The target was a rubrerythrin diiron-binding domain-containing protein from an unclassified Candidatus Omnitrophota bacterium, possibly a single domain of it.

Target sequence: MLDRHYKQLWETRFLKILESEKEAFLFYKYLIETNKNLLERTKAKPVLEQIMRDEASHARVACKLIRLVRRKKISEREGGNG

Starting antibody Fv, numbered sequentially along each chain: VH: QVQLQESGPGLVAPSQSLSITCTVSGFFLEINGINWVRQPPGKGLEWLGMIWIDGDTSYNSALKSRLSISKDNSKSQVFLKMNSLHTDDTARYYCARERLSALDYWGQGTTLTVSS VL: DIVLTQSPASLSASVGETVTITCRASGNVDSVLAWYQQKQGKSPQLLVYYADNLGDGVPSRFSGSGSGTQYSLKINSLQPEDFGSYYCQHAYDDPYTFGGGTKLEIK

Modelled complex:
């Protein structure tokens, strides 16, 4: 009962993190696409592209954390890694 | 516009292998997982498996030994392979995007018939 | 594996009626449960995610409810375009599974 409560709590937290990282990825992608001329002049495009890739990497980590929380081993005893 | 399109061989003989390609547009495989689902004629939906955004895979327990899912993010393609086909594998095969732990967009599906 | 059992397997109802379809899970799915509508000859379409959130563009006459192992889809004021098949699906744990489906027919 208590272990199931902590599992639900941490699952919800990681799901929010996952969606936030996806939103950040899309934000930077949109920023790059709508400001092409400025970014080419300032050489900022490669930096923003790296940030965008980092957000995708963070989404991958969040996805792994959700899977770990849903599996019995971690989520039922520790209330997640948060 | 979010779109998924399945492409496969249509007709194959028993004991052969199946390869179906899901081509996506309007979203990115770097941040979206893809599920595979089939539906035999006149029957319900059967989950086959998925590929997570990190490239890890999960499979239907009964079919696991015959299934392989892979992807190429740069080509916006996800691949389903199934070995040792038999007539019970006759179905419509769908790929679908996972978002918020649900399948929010589905392809039209492609029909596979396994027949001698 | 978590097995989803849908009830009823088929249902006949008249336009304007309210119907409820149930989905029972053999283990807890923590509201990570979706509902899909499939009209004949078409791909499934998302109706509900996370047990009680409507998908984009889904009419408000649809509603989902439930928690733990017991879930329901309710259709208020049934319309002619609502006939077809309905499936529940969990995405809580590996592997995912679908319910067996409910065929909704108009009287």
């Amino acid at each position: 009962m208590l272990d199931r409560h902590y599992k639900q709590l941490w699952e919800t937290r990681f799901l929010k993190i996952l969606e936030s990282e996806k939103e950040a990825f899309l934000f930077y992608k949109y920023l790059i696409e709508t400001n092409k001329n400025l970014l080419e002049r300032t050489k900022a495009k490669p930096v923003l592209e790296q940030i965008m890739r980092d957000e995708a990497s963070h989404a991958r980590v969040a996805c792994k954390l959700i899977r770990l929380v849903r599996r019995k081993k971690i989520s039922e005893r520790e209330g997640g890694n948060g | 516009q979010v779109q998924l399109q399945e492409s496969g061989p249509g007709l194959v003989a028993p004991s052969q292998s199946l390869s179906i390609t899901c081509t996506v547009s309007g979203f990115f495989l770097e941040i979206n997982g893809i599920n595979w689902v089939r539906q035999p004629p006149g029957k319900g939906l059967e989950w086959l498996g998925m590929i997570w955004i990190d490239g890890d895979t999960s499979y239907n327990s009964a079919l696991k030994s015959r299934l392989s899912i892979s992807k190429d993010n740069s080509k916006s393609q996800v691949f389903l392979k199934m070995n040792s086909l038999h007539t019970d594998d006759t179905a419509r095969y769908y790929c679908a995007r996972e978002r918020l732990s649900a399948l929010d967009y589905w392809g039209q599906g492609t029909t596979l018939t396994v027949s001698s | 594996d978590i097995v989803l059992t849908q009830s009823p397997a088929s249902l006949s109802a008249s336009v304007g009626e309210t119907v409820t379809i149930t989905c029972r899970a053999s283990g807890n799915v923590d509201s990570v449960l979706a509902w899909y509508q499939q009209k004949q000859g078409k791909s499934p379409q998302l109706l509900v995610y996370y047990a009680d959130n409507l998908g984009d563009g889904v009419p408000s006459r649809f509603s989902g409810s439930g928690s733990g192992t017991q879930y329901s889809l309710k259709i208020n004021s049934l319309q002619p375009e609502d006939f077809g098949s309905y499936y529940c699906q969990h995405a809580y744990d590996d592997p995912y599974t679908f319910g067996g489906g409910t065929k909704l027919e108009i009287k």

All structures and binding outcomes described here were predicted by computation, and none was measured in an assay.

The first mutant, heavy-chain Leu100→Glu, left predicted binding about level with the reference (the best design so far, initially the starting one) and was not kept. Leu100, in CDR-H3, had rested against target Glu19. A glutamate there might be expected to repel it, but the mutant could not be placed reliably, and the neutral outcome went unexplained.

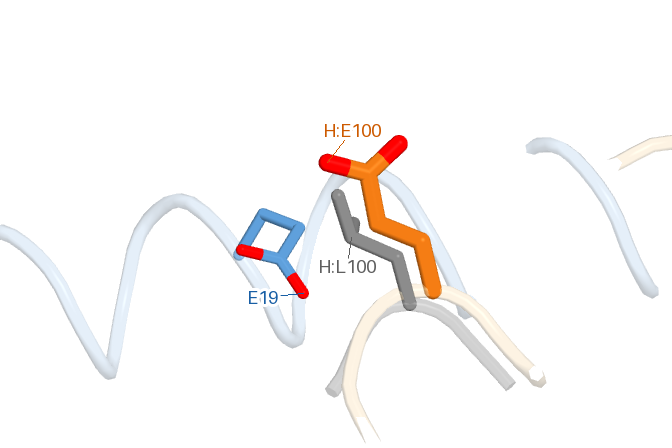
Heavy-chain Leu100→Glu beside target Glu19, with the old side chain in gray, the new one in orange and target residues in blue. Only one of the repeated predictions is pictured each time, with dashes for its possible hydrogen bonds; the text counts only contacts that most of the models share.

Heavy-chain Asp54→Glu together with light-chain Asn28→Tyr gave a predicted loss. Asp54, in CDR-H2, had lain against target Arg60 and Lys64 and formed a salt bridge with Arg67, whereas Asn28, in CDR-L1, only grazed target Arg4. The mutant's pose was uncertain, and this pairing could not separate the two effects.

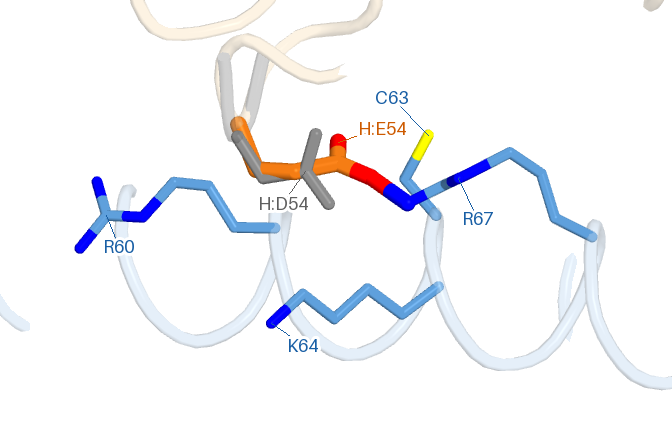
Heavy-chain Asp54→Glu among target Arg60, Cys63, Lys64 and Arg67.

On its own, heavy-chain Asp54→Glu also produced a predicted loss, again without a dependable pose. Because the charge was preserved, the extra methylene probably put the carboxylate in a poorer position among the target's basic side chains.

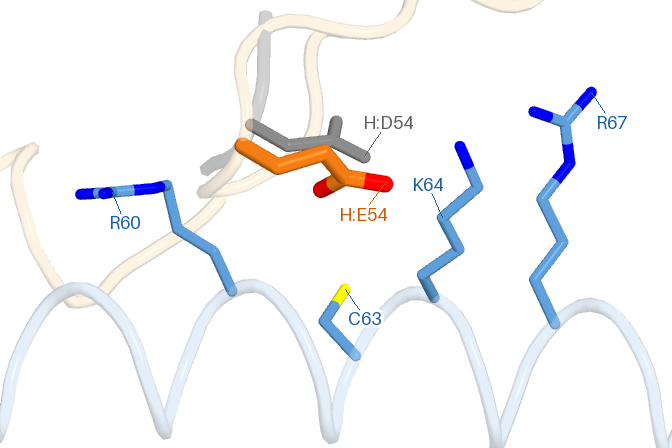
Heavy-chain Asp54→Glu, shown with target Arg60, Cys63, Lys64 and Arg67.

Combining heavy-chain Ile31→Arg with light-chain Asp93→Ile led to a predicted loss. Ile31, in CDR-H1, had sat against target Lys22, Phe25 and Leu26, while Asp93, in CDR-L3, made only marginal contact with target Arg70. Arginine plausibly suited that largely nonpolar patch and its lysine poorly, but the pose was unresolved and neither change was isolated.

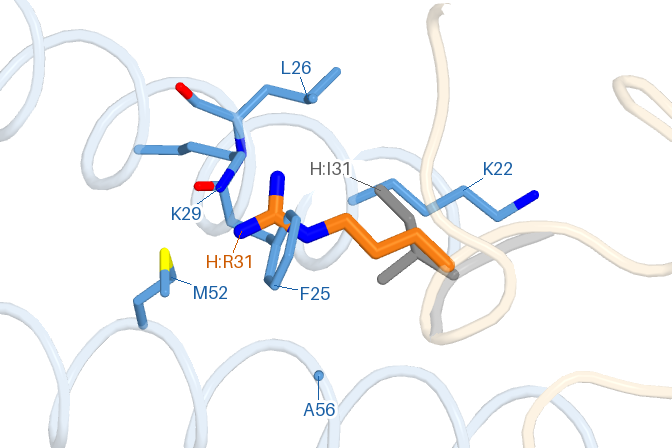
Heavy-chain Ile31→Arg, laid onto the earlier design's pose, near target Lys22, Phe25, Leu26 and Lys29.

Light-chain Asp93→Thr brought a predicted gain and became the reference. The change removed a negative charge, yet threonine, like aspartate, only brushed target Arg70, so the contacts did not account for the improvement.

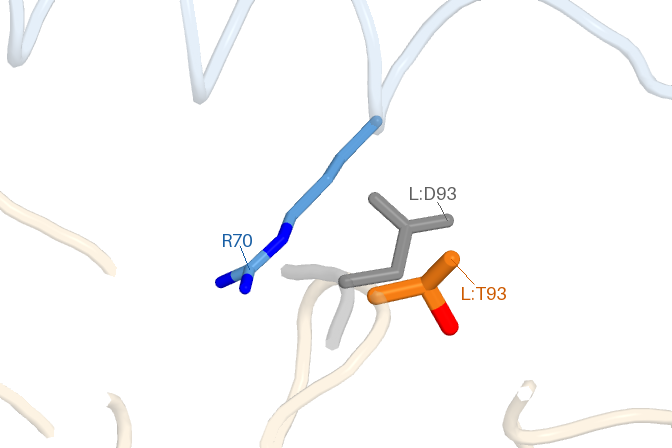
Light-chain Asp93→Thr next to target Arg70.

With heavy-chain Ser101→Ala, the predicted loss was large. This CDR-H3 serine had hydrogen-bonded to target Arg70, and the mutant had no trustworthy pose. Alanine lacks only the hydroxyl, which suggested that this small polar contact helped anchor the antibody.

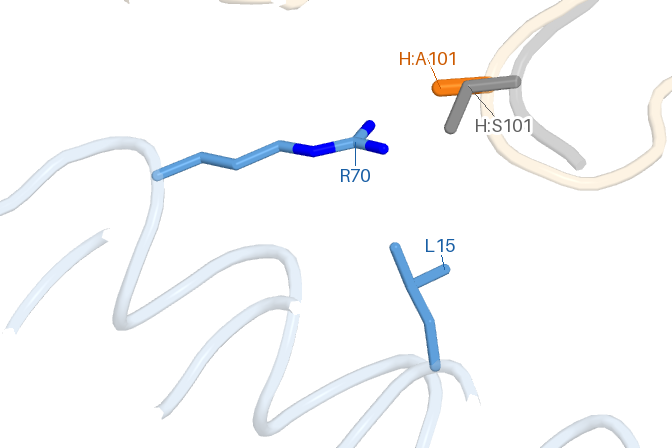
Heavy-chain Ser101→Ala with target Leu15 and Arg70.

The heavy-chain Trp52→His mutant showed a predicted gain and was carried forward. In CDR-H2, tryptophan had leaned on target Cys63 and Arg67. Histidine gave up the Cys63 contact but stayed against Arg67 and hydrogen-bonded to it, so a smaller ring able to accept a hydrogen bond appeared to suit the arginine better. Light-chain Asp30 also acquired a salt bridge with target Arg4.

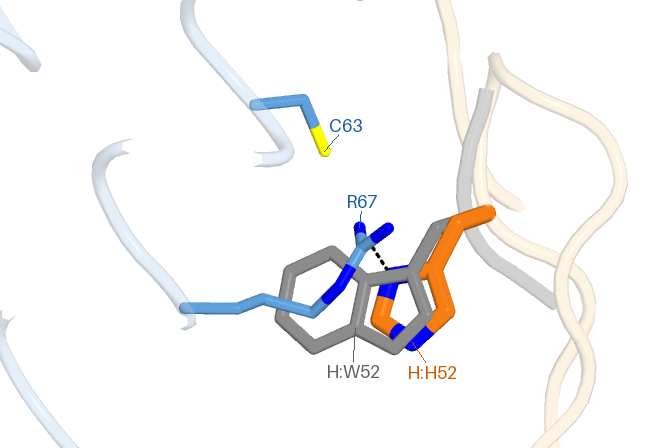
Heavy-chain Trp52→His beside target Cys63 and Arg67.

Pairing heavy-chain Asp56→Thr with light-chain Asp94→Asn caused a large predicted loss. Asp56, in CDR-H2, had formed a salt bridge with target Arg67, while Asp94, in CDR-L3, had no consistent target contact in the reference. Removal of the bridge was the likelier cause, although two negative charges went at once and the mutant's placement was uncertain.

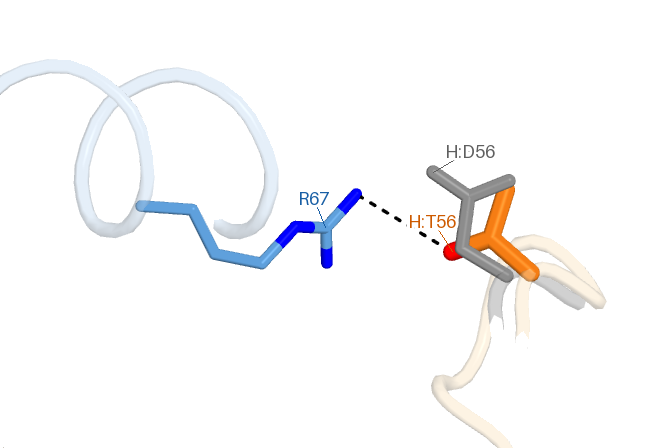
Heavy-chain Asp56→Thr near target Arg67.

Heavy-chain Ile53→Leu plus light-chain Asn28→Trp yielded a predicted gain, and both changes entered the reference. Leucine, in CDR-H2, kept the contacts isoleucine had made with target Ala59, Arg60 and Cys63. Tryptophan traded asparagine's hydrogen bond to target Arg4 for packing against Arg4 and Ile74. Elsewhere, heavy-chain Asp54 gained a salt bridge with target Lys64, and light-chain Asp30 lost its bridge with Arg4. The broader aromatic contact may have helped, but neither change could be credited alone.

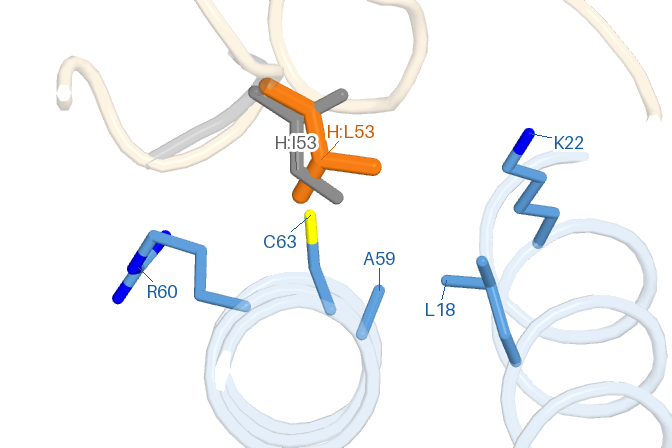
Heavy-chain Ile53→Leu with target Ala59, Arg60 and Cys63.

For heavy-chain Leu53→Asn combined with heavy-chain Ser101→Glu, the result was a large predicted loss. Asparagine retained target Arg60 and Cys63 but no longer met Ala59. Glutamate replaced serine's hydrogen bond to target Arg70 with a salt bridge and lay against target Leu15. Several other contacts shifted, and light-chain Val32 lost its packing on Arg70. A polar group on the Ala59 patch, a bulky charge beside Leu15, or both may have outweighed the new bridge.

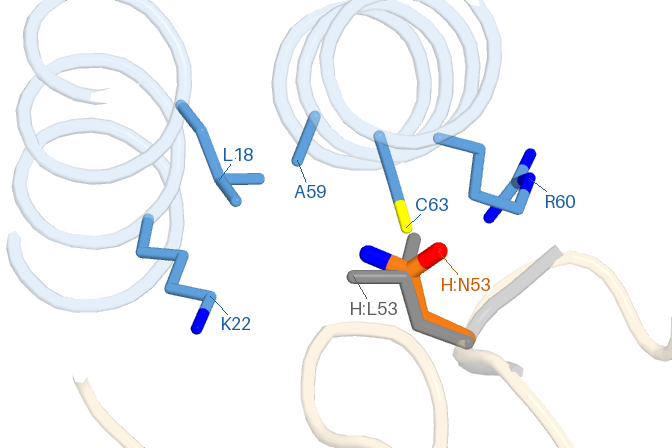
Heavy-chain Leu53→Asn with target Ala59, Arg60 and Cys63.

Light-chain Val32→Glu resulted in a large predicted loss. This CDR-L1 valine had packed against target Arg70, and glutamate formed a salt bridge with it instead. However, light-chain Tyr50 lost its hydrogen bond to Arg70, heavy-chain Asp54 its bridge with target Lys64, and light-chain Trp28 its contact with target Ile74. The carboxylate seemed to disturb an arginine that was already well accommodated.

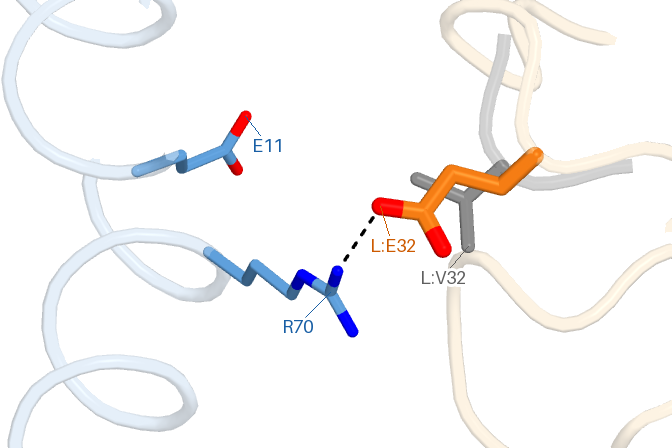
Light-chain Val32→Glu with target Glu11 and Arg70.

When heavy-chain His52→Ser was tried, a predicted loss followed. Histidine's hydrogen bond and packing with target Arg67 gave way to faint contacts with Cys63 and Arg67, and the bridge from heavy-chain Asp54 to target Lys64 disappeared. Serine was probably too short, leaving histidine as the best balance of size and polarity among the three residues tried here.

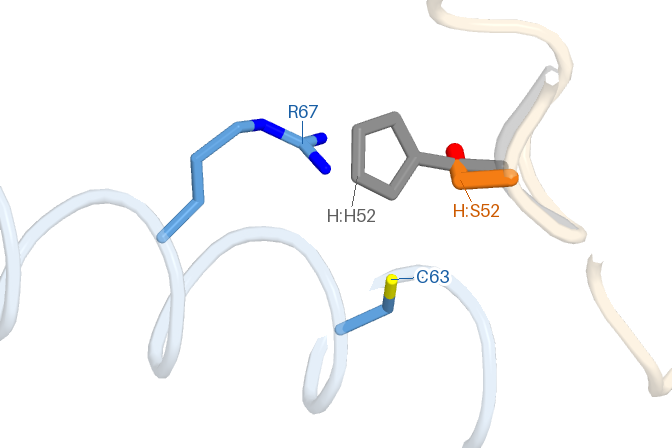
Heavy-chain His52→Ser beside target Cys63 and Arg67.

A mutant carrying heavy-chain Phe28→Trp and light-chain Tyr92→Glu registered a predicted loss. Tryptophan, in CDR-H1, covered target Phe25, Leu26 and Lys29 as phenylalanine had. In CDR-L3, glutamate turned tyrosine's hydrogen bond to target Lys7 into a salt bridge, but abandoned the packing on Arg70 and came close to the like-charged target Glu11. Light-chain Thr93, which by then rested on Arg70, lost that contact too. These differences pointed toward the glutamate, without clearing the tryptophan.

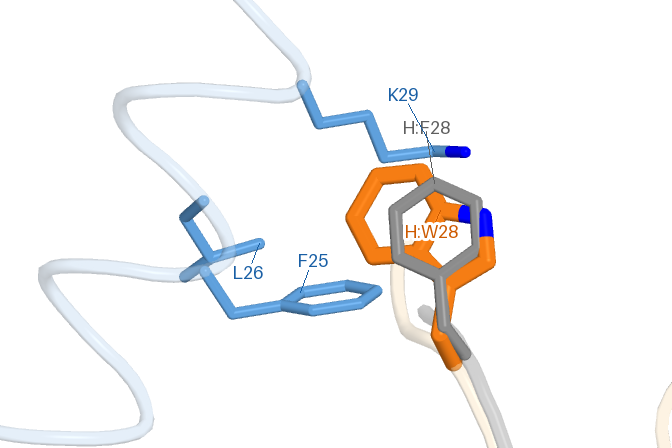
Heavy-chain Phe28→Trp against target Phe25, Leu26 and Lys29.

Heavy-chain Phe28→Leu with light-chain Asp94→Phe incurred a large predicted loss, and no reliable pose emerged. Leucine may have covered target Phe25, Leu26 and Lys29 less well than the aromatic ring. Asp94 had only skimmed target Arg71, but both mutants that replaced it fared much worse, so its charge may also have mattered.

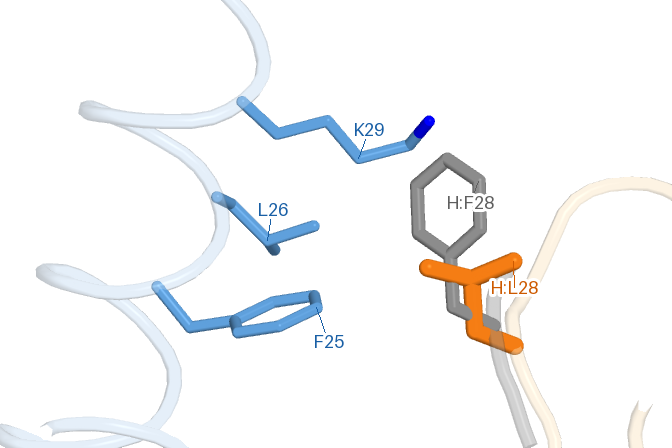
Heavy-chain Phe28→Leu near target Phe25, Leu26 and Lys29.

Introducing heavy-chain Asn32→His and heavy-chain Arg99→Asn delivered a predicted gain, making this mutant the reference. Position 32, in CDR-H1, scarcely touched target Lys22 before or after. In CDR-H3, arginine's salt bridge with target Glu19 gave way to slight contacts with Glu19 and Lys22. A backbone hydrogen bond from heavy-chain Ile31 to Lys22 and the contact of light-chain Trp28 with target Ile74 were also lost. The contacts did not explain the gain, though removing a positive charge near Lys22 may have contributed.

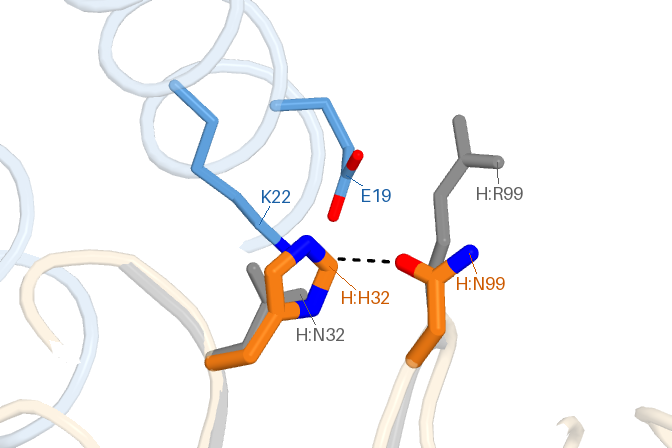
Heavy-chain Arg99→Asn and Asn32→His with target Glu19 and Lys22.

Light-chain Trp28→Tyr made no appreciable difference to predicted binding and was not adopted. Tyrosine preserved the packing on target Arg4, reached Ile74 and hydrogen-bonded to Gln8, while heavy-chain Phe28 picked up target Tyr30. Despite these additions, either aromatic residue appeared to serve about equally well.

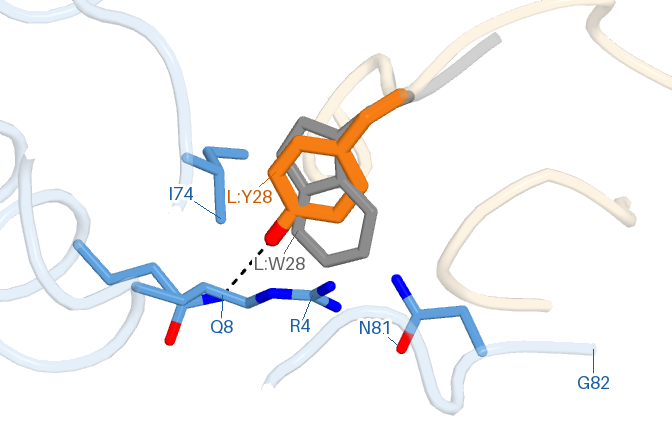
Light-chain Trp28→Tyr with target Arg4, Gln8 and Ile74.

The best design carried heavy-chain Asn32→His, Trp52→His, Ile53→Leu and Arg99→Asn, with light-chain Asn28→Trp and Asp93→Thr. It showed a large predicted gain over the start, and its interface was modelled with confidence.

Final sequence: VH: QVQLQESGPGLVAPSQSLSITCTVSGFFLEIHGINWVRQPPGKGLEWLGMIHLDGDTSYNSALKSRLSISKDNSKSQVFLKMNSLHTDDTARYYCARENLSALDYWGQGTTLTVSS VL: DIVLTQSPASLSASVGETVTITCRASGWVDSVLAWYQQKQGKSPQLLVYYADNLGDGVPSRFSGSGSGTQYSLKINSLQPEDFGSYYCQHAYTDPYTFGGGTKLEIK

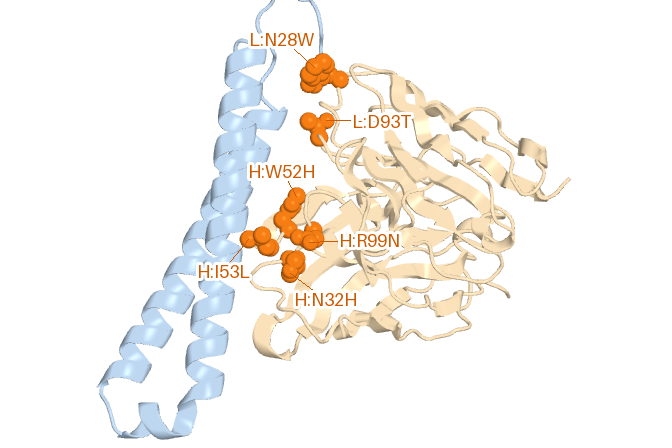
The whole final complex, with the target in pale blue, the binder in pale orange and side chains that differ from the start as orange spheres.

Overall, the predictions favored a binder that met this basic, helical face with well-placed polar groups and nonpolar packing. Target Arg70 was best served by hydrogen bonds from heavy-chain Ser101, light-chain Tyr50 and the backbone of light-chain Ala91, with uncharged light-chain Val32, Tyr92 and Thr93 packed around it. Target Arg67 and Lys64 favored a histidine at heavy-chain 52 and a short acid at 54, probably with another at 56. The better designs also had an aliphatic residue at heavy-chain 53 over target Ala59 and Cys63, heavy-chain Phe28 and Ile31 over target Phe25 and Leu26, and an aromatic residue at light-chain 28 against target Arg4. The salt bridge to target Glu19 appeared dispensable.

The predictions argued against lengthening heavy-chain Asp54, shrinking heavy-chain His52 to serine or removing the hydroxyl of heavy-chain Ser101, and they suggested caution in replacing light-chain Asp94. Adding acids around target Arg70 was consistently unfavorable: every mutant with glutamate at heavy-chain 101, light-chain 32 or light-chain 92 formed a new salt bridge yet showed a predicted loss.